Target, chitin oligosaccharide deacetylase: MYICQDRLMRKYVNEMDVDDAMALRMIYYYPEWESGKAYTAENDCQVGYKVVRGGKLWKLRQEHTSQDDWAPGSTGTESLWEEICEQHDGTKYDAIPYNGNMALENGKYYTQDGVLYLCNRDTGNPVYHPLSALVGLYVEVVE

Starting binder, an antibody Fv: VH: EVQLVQSGAEVKKPGASVKVSCKASGFDFDDSDSHWVRQRPGQGLEWIGWILIDSGFTMFDPKFQGKARITVDASISTAYLELSRLRSDDTAVYYCSRKSLEYWGQGTLVTVSS VL: AVVMTQTPLSLPVTLGQPASISCKSSQSLEDGFGENALNWFQQRPGQSPKRLIYLASKRSSGVPDRFSGSGSGTDFTLKISRVEAEDLGVYYCWQRGSDSSTFGQGTKLEIK

Predicted complex (target, then binder):
């Protein structure tokens, strides 16, 4: 068992200079968010410090001491924590994964269930149907 | 024990400014948020804005943007609300509050009249 | 901006009986984790507000268990299981928003 190496990685992961993509691949090593913790430079938690909450990775935007109701992702904590998400530019070779509840933009490529789609009409509002059901309305299958 | 003690009542003329203080004791002044809330006579509560004391980050309700200013002086554990260009409808009790509105000061009556 | 609408605005009650206050938001308050940044406050006559409930359902320290909060999304309820004389006052809901935070207009609890 690699318990000692895991402890060392978790101890130092927030000192590593990594980009968001690498940080997401290393998500297992980042600490869970803690209520009552001082997320301040004085407590070795400078802006950009990363925590896990709800299986997602968050980076510190403003120094503060956390509270029970300030978990990352809670409404109104956007000034405290920024979610680190996979970035996709929506090109044919870097298509956006579609999981429903997402507005589609004309000219962007999307993937669902191993199939590539091109959006040819803005939805304006989020849609939740499978992309296969939106063929001929907002998207076309890319061969 | 946590205490928030506010400065005394103020009487102002329209167009003036006022600065209300809120002195905290019983917890680390730098550990939390500081909010200001007003209550006009016979009316409900209105959130004005807040400051994150550690970072100095502020946010205001749009109604108070440009009218209210929130500052802190950590050396005396005191937060301040400054209101400018007072009008008669700014007559209210102004409350300070801390830690997601868990702790409240006693309120400060600001009266704006000709 | 998020609008918080409370009903009723005035609630006459009999001591020892339950009371229920509704708060509705113009937008969903639920985050991606099922939490709702919605608080309830009590203001007794002549006193500062006191926080009763945070995150829709969690009681603040020292709040009696006869107070409970429930709801999610746009619909929230504060319940008092058995009204006591000391519960007289005005009750407010409050939402923490991304750009601002807003109170409901208040519900006056009256004993009668």
């Amino acid at each position: 068992m690699y318990i000692c190496q895991d402890r060392l990685m978790r101890k130092y992961v927030n000192e590593m200079d990594v980009d968001d993509a690498m940080a997401l691949r290393m998500i297992y090593y980042y600490p869970e968010w803690e209520s009552g913790k001082a997320y301040t430079a004085e407590n070795d938690c400078q802006v950009g410090y990363k925590v896990v909450r709800g299986g997602k990775l968050w980076k510190l935007r403003q120094e503060h001491t956390s509270q029970d109701d300030w978990a990352p992702g809670s409404t109104g904590t956007e000034s405290l924590w920024e979610e680190i998400c996979e970035q996709h530019d929506g090109t044919k070779y870097d298509a956006i994964p579609y999981n429903g509840n997402m507005a589609l933009e004309n000219g962007k490529y999307y993937t669902q269930d191993g199939v590539l789609y091109l959006c040819n009409r803005d939805t304006g509002n989020p849609v939740y149907h499978p992309l296969s059901a939106l063929v001929g309305l907002y998207v076309e299958v890319v061969e | 024990e946590v205490q928030l003690v506010q400065s005394g009542a103020e009487v102002k003329k329209p167009g003036a400014s006022v600065k209300v203080s809120c002195k905290a004791s019983g917890f680390d002044f730098d550990d939390s948020d500081s909010h200001w809330v007003r209550q006009r006579p016979g009316q409900g509560l209105e959130w004005i804005g807040w400051i994150l004391i550690d970072s100095g980050f502020t946010m205001f309700d749009p109604k108070f943007q440009g009218k209210a200013r929130i500052t802190v002086d950590a050396s005396i554990s005191t937060a301040y609300l400054e209101l400018s260009r007072l009008r008669s409808d700014d007559t209210a009790v102004y409350y300070c509050s801390r830690k997601s509105l868990e702790y409240w000061g006693q309120g400060t009556l600001v009266t704006v009249s000709s | 901006a998020v609008v918080m609408t409370q009903t009723p605005l005035s609630l006459p009650v009999t001591l020892g009986q339950p009371a229920s206050i509704s708060c509705k938001s113009s937008q969903s308050l639920e985050d991606g984790f099922g939490e709702n940044a919605l608080n309830w406050f009590q203001q007794r006559p002549g006193q500062s507000p006191k926080r009763l409930i945070y995150l829709a359902s969690k009681r603040s320290s020292g709040v009696p268990d006869r107070f409970s909060g429930s709801g999610s999304g746009t619909d929230f309820t504060l319940k008092i299981s058995r009204v006591e004389a000391e519960d007289l006052g005005v009750y407010y809901c409050w939402q923490r928003g991304s750009d601002s935070s807003t109170f409901g207009q208040g519900t006056k609890l009256e004993i009668k």

The site consists mainly of target loop residues from Q62 to L80, including polar Q67, acidic D69 and aromatic W70, with R53 and W58 on nearby strands. Numbering is sequential along each chain rather than following an antibody scheme. All structures here are computed rather than measured, so read every effect on binding as a prediction.

## Design 1

Heavy-chain S32 grazes target Q67, heavy-chain D33 hydrogen-bonds to Q67 and rests against W70, and light-chain L29 brushes target T75. What do heavy-chain S32Y and D33E with light-chain L29R do?

Prediction: The design ranks higher and becomes the parent sequence. Heavy-chain Y32 and E33 keep their predecessors' contacts, while light-chain R29 makes a backbone hydrogen bond to target T75. That bond may help, but no replacement is tested alone.

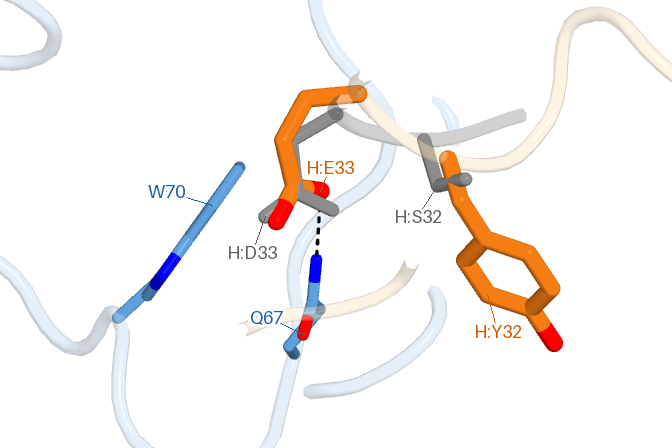
Heavy-chain D33E and S32Y beside target Q67 and W70, with old side chains gray, new ones orange and target residues blue. Here and below, any dashes link polar atoms that lie close in one sampled model; the discussion ignores those that don't recur across predictions.

## Design 2

Heavy-chain S55 lies against target E63. Heavy-chain S100 hydrogen-bonds to target Q67, D69 and W70, and light-chain S98 to target E78. How do heavy-chain S55P and S100A with light-chain S98G fare?

Prediction: The effect is strongly negative, and the binder cannot be placed reliably. Removing hydrogen-bonding hydroxyls is a plausible cause.

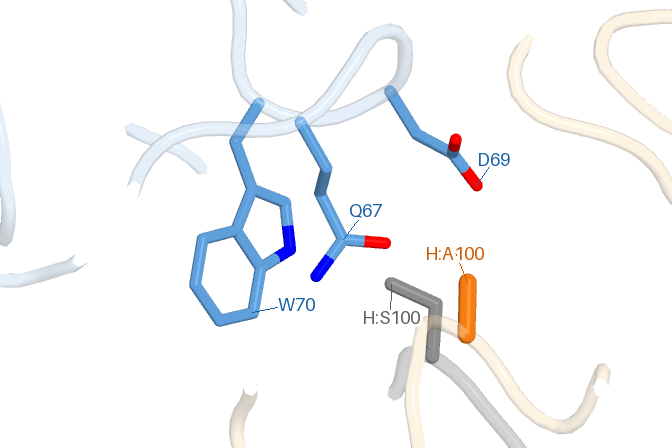
Heavy-chain S100A with target Q67, D69 and W70.

## Design 3

What if heavy-chain S100I alone replaces the serine bonded to target Q67, D69 and W70?

Prediction: It ranks far lower. Isoleucine touches the same residues without hydrogen bonds, and light-chain E35 loses its salt bridge to target R53. This spot seems to need a small polar side chain.

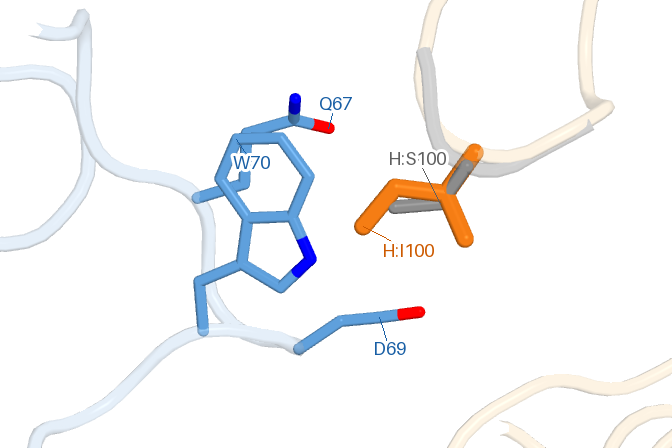
Heavy-chain S100I with target Q67, D69 and W70.

## Design 4

Heavy-chain D30 grazes target T65, and light-chain D31 and E35 form salt bridges with target R53. Light-chain R96 pairs with target D69, hydrogen-bonds to the D69 and T75 backbones, and touches G76. What follows from heavy-chain D30Q with light-chain D31N, E35Y and R96H?

Prediction: The set is very harmful, leaving no dependable model of the complex. Losing several charge pairs at once may be responsible.

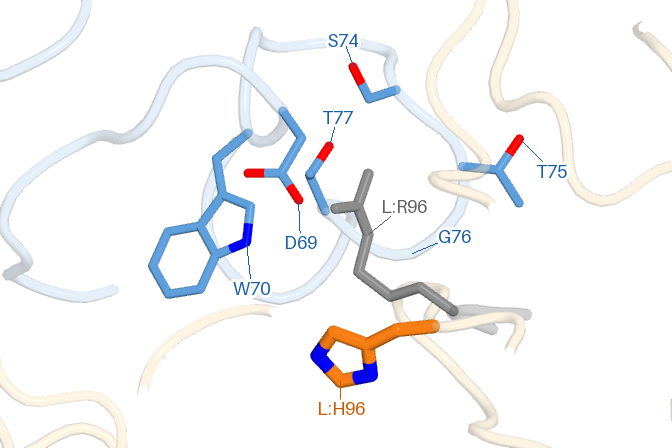
Light-chain R96H, overlaid on the parent pose, near target D69, T75 and G76.

## Design 5

What does light-chain R96E do alone, given the arginine's contacts with target D69, T75 and G76?

Prediction: The design ranks far lower, and its placement is uncertain. Glutamate cannot donate arginine's hydrogen bonds and probably repels target D69.

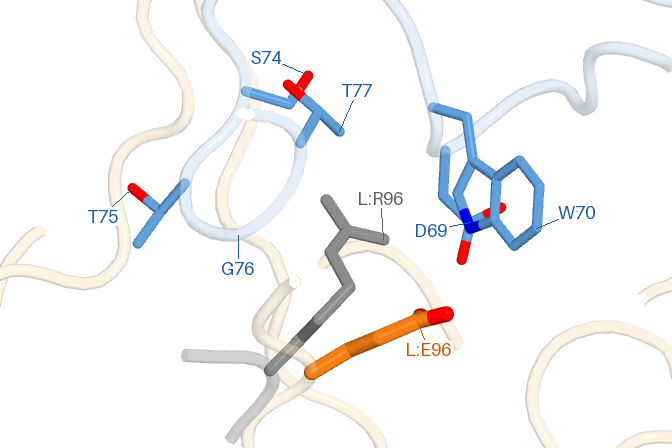
Light-chain R96E, overlaid on the parent pose, near target D69, T75 and G76.

## Design 6

Light-chain D31 pairs with target R53 and touches S74, light-chain L55 rests against target D69, and light-chain G97 skims target G76. How do D31G, L55Y and G97T compare?

Prediction: Their effect is strongly negative. No clear binding arrangement emerges, so crowding by the larger tyrosine or threonine is only a guess.

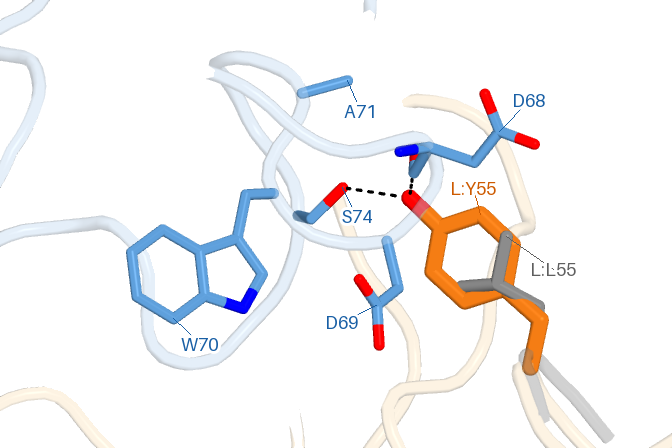
Light-chain L55Y near target D68, D69 and W70.

## Design 7

Heavy-chain L52 nestles against target Q62, W70 and L80. Heavy-chain S100 bonds to target Q67, D69 and W70, and light-chain L55 meets target D69. What about heavy-chain L52Y and S100D with light-chain L55I?

Prediction: This combination ranks far lower, with no trustworthy pose. An added acid near target D69 could be at fault, as could the tyrosine's bulk.

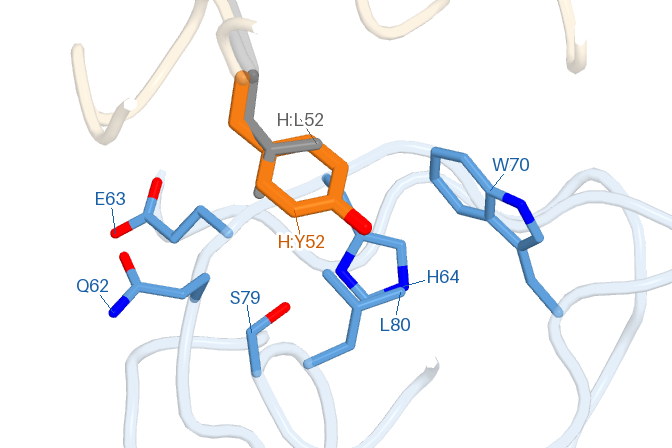
Heavy-chain L52Y, overlaid on the parent pose, near target Q62, W70 and L80.

## Design 8

Light-chain S98 hydrogen-bonds to target E78. What is the effect of S98Y?

Prediction: The replacement is harmful. Tyrosine lies against target E78 without the bond, probably because its hydroxyl reaches too far.

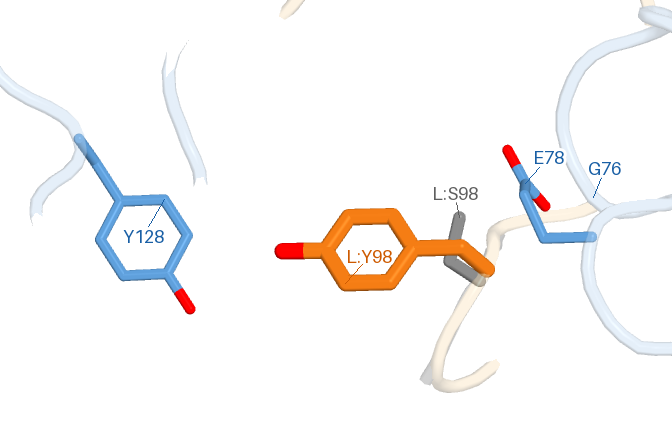
Light-chain S98Y with target G76, E78 and Y128.

## Design 9

Light-chain L55 rests against target D69. How does L55M fare?

Prediction: It ranks higher and joins the parent sequence. Methionine keeps the contact, and heavy-chain S55 gains a hydrogen bond to the target E63 backbone. Light-chain E35 and Y54 lose their bonds to target R53 and D68, respectively. A flexible, unbranched side chain may fit more easily here.

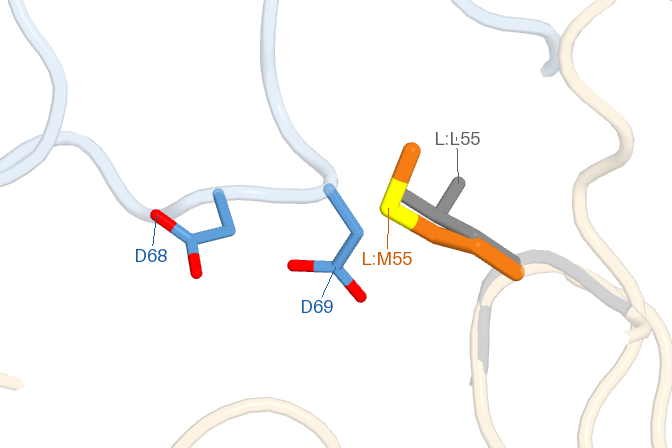
Light-chain L55M with target D68 and D69.

## Design 10

Light-chain E30 brushes target T75, light-chain D31 pairs with target R53 and touches S74, and light-chain F33 covers target R53, G54 and W58. What happens with E30Q, D31Q and F33D?

Prediction: The effect is strongly negative. Neither glutamine holds a lasting contact, and light-chain D33 only grazes target G73. Heavy-chain D54 gains hydrogen bonds to target T65, and light-chain E35 pairs with target R53 again, but the lost contacts, including the aromatic packing, apparently matter more.

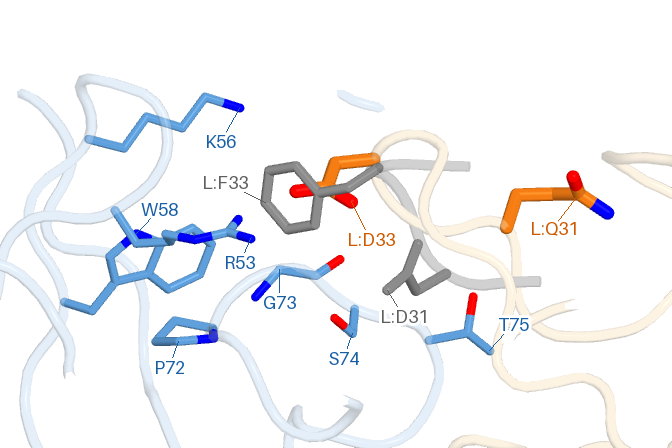
Light-chain F33D and D31Q near target R53, W58, G73 and S74.

## Design 11

Light-chain Y54, in the framework, only skims target D68 and D69. What does Y54H change?

Prediction: It is harmless, ranking about the same, and is not carried forward. Histidine hydrogen-bonds to target D69, which loses its hydrogen bond to heavy-chain S100 and its salt bridge to light-chain R96. The gain and losses may cancel.

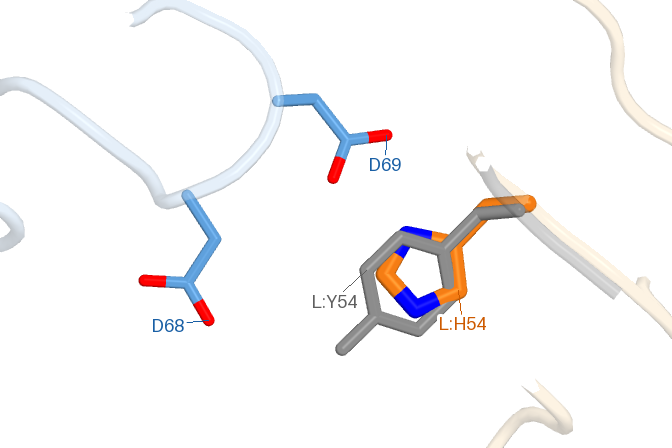
Light-chain Y54H with target D68 and D69.

## Design 12

Heavy-chain K99 makes marginal contact with target Q67. What is the effect of K99S?

Prediction: It is very harmful, and the binder's placement becomes unreliable. So faint a contact does not explain this; lysine may support the loop carrying heavy-chain S100.

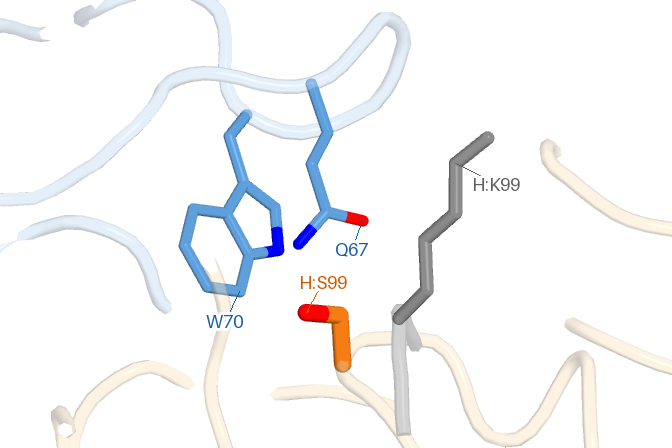
Heavy-chain K99S, overlaid on the parent pose, near target Q67 and W70.

## Design 13

Heavy-chain W50 lies against target W70, and heavy-chain F57 against target Q62 and S79. Light-chain D31 pairs with target R53 and touches S74, while light-chain Y54 skims target D68 and D69. How do heavy-chain W50F and F57N with light-chain D31S and Y54H fare?

Prediction: Together they are helpful and enter the parent sequence. Heavy-chain N57 hydrogen-bonds to target Q62, light-chain H54 to target D69, and heavy-chain D54 to target T65. Light-chain S31 trades the salt bridge for a backbone hydrogen bond to target T75, and heavy-chain F50 only brushes target W70. The new bonds may outweigh the losses, though no single replacement can be credited.

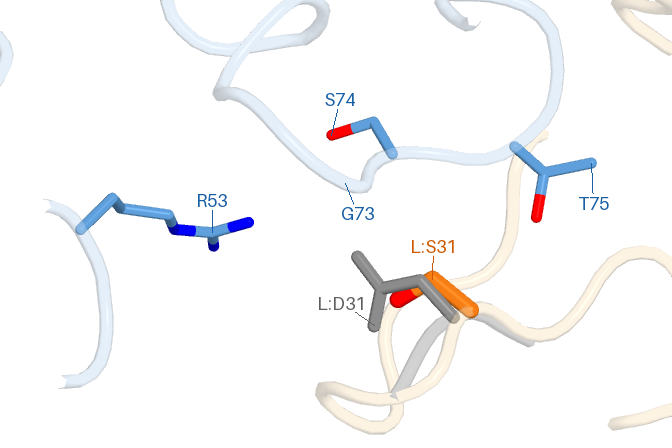
Light-chain D31S near target R53, S74 and T75.

## Design 14

Heavy-chain F50 brushes target W70, and heavy-chain L52 rests against target Q62 and W70. Heavy-chain S100 hydrogen-bonds to target Q67 and W70, and light-chain H54 to target D69. What comes of heavy-chain F50S, L52N and S100T with light-chain H54R?

Prediction: The design ranks far lower and lacks a credible pose. Stripping hydrophobic side chains from around target W70 may hurt, and threonine's extra methyl may crowd the serine's niche.

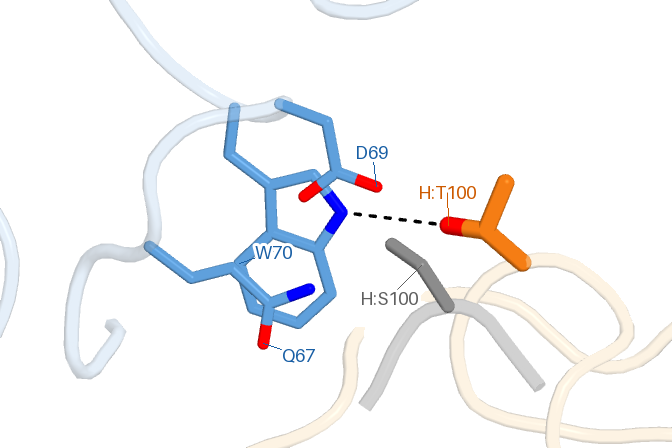
Heavy-chain S100T with target Q67, D69 and W70.

## Design 15

Heavy-chain D30 grazes target T65. What does D30P do?

Prediction: The effect is positive, and the replacement is kept. Proline touches target T65 just as lightly, so contacts do not explain the gain. It may stiffen the loop in a useful shape.

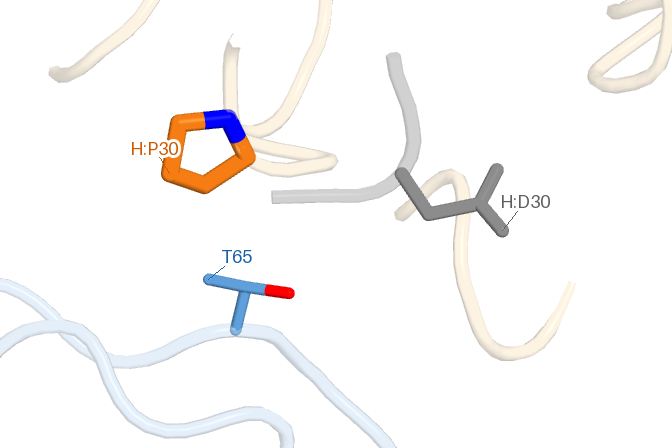
Heavy-chain D30P near target T65, with the earlier binder overlaid on the new pose.

## What the predictions favor

Design 15 is best overall, ranking far higher than the start, with a confidently predicted interface. It carries heavy-chain D30P, S32Y, D33E, W50F and F57N, and light-chain L29R, D31S, Y54H and L55M.

Final sequence: VH: EVQLVQSGAEVKKPGASVKVSCKASGFDFPDYESHWVRQRPGQGLEWIGFILIDSGNTMFDPKFQGKARITVDASISTAYLELSRLRSDDTAVYYCSRKSLEYWGQGTLVTVSS VL: AVVMTQTPLSLPVTLGQPASISCKSSQSRESGFGENALNWFQQRPGQSPKRLIHMASKRSSGVPDRFSGSGSGTDFTLKISRVEAEDLGVYYCWQRGSDSSTFGQGTKLEIK

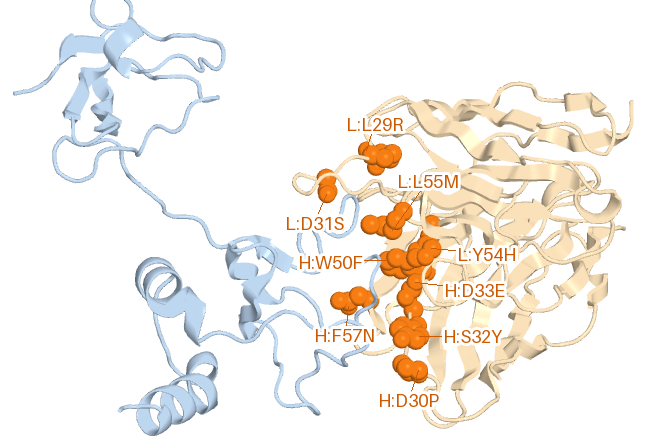
The final complex, with the target pale blue, the binder pale orange and replaced side chains as orange spheres.

Around target Q67, D69 and W70, the predictions favor well-placed hydrogen-bond donors, especially small heavy-chain S100 and basic light-chain R96, with heavy-chain K99 retained. Acidic heavy-chain E33 bonds to target Q67, hydrophobic heavy-chain L52 meets target W70, and flexible light-chain M55 suits target D69.

Farther out, the favored design has polar heavy-chain D54, S55 and N57 along target Q62 to T65, proline at heavy-chain 30, and backbone bonds from light-chain 29 to 31 to target T75. It keeps aromatic light-chain F33 against target R53 and W58, and the short hydroxyl side chain of light-chain S98 at target E78.

The predictions argue against bulk at heavy-chain 100 or light-chain 98, an acid at light-chain 96, and shortening heavy-chain K99 to serine. Less certainly, because the replacements come in groups, they also disfavor giving up light-chain F33 or heavy-chain L52.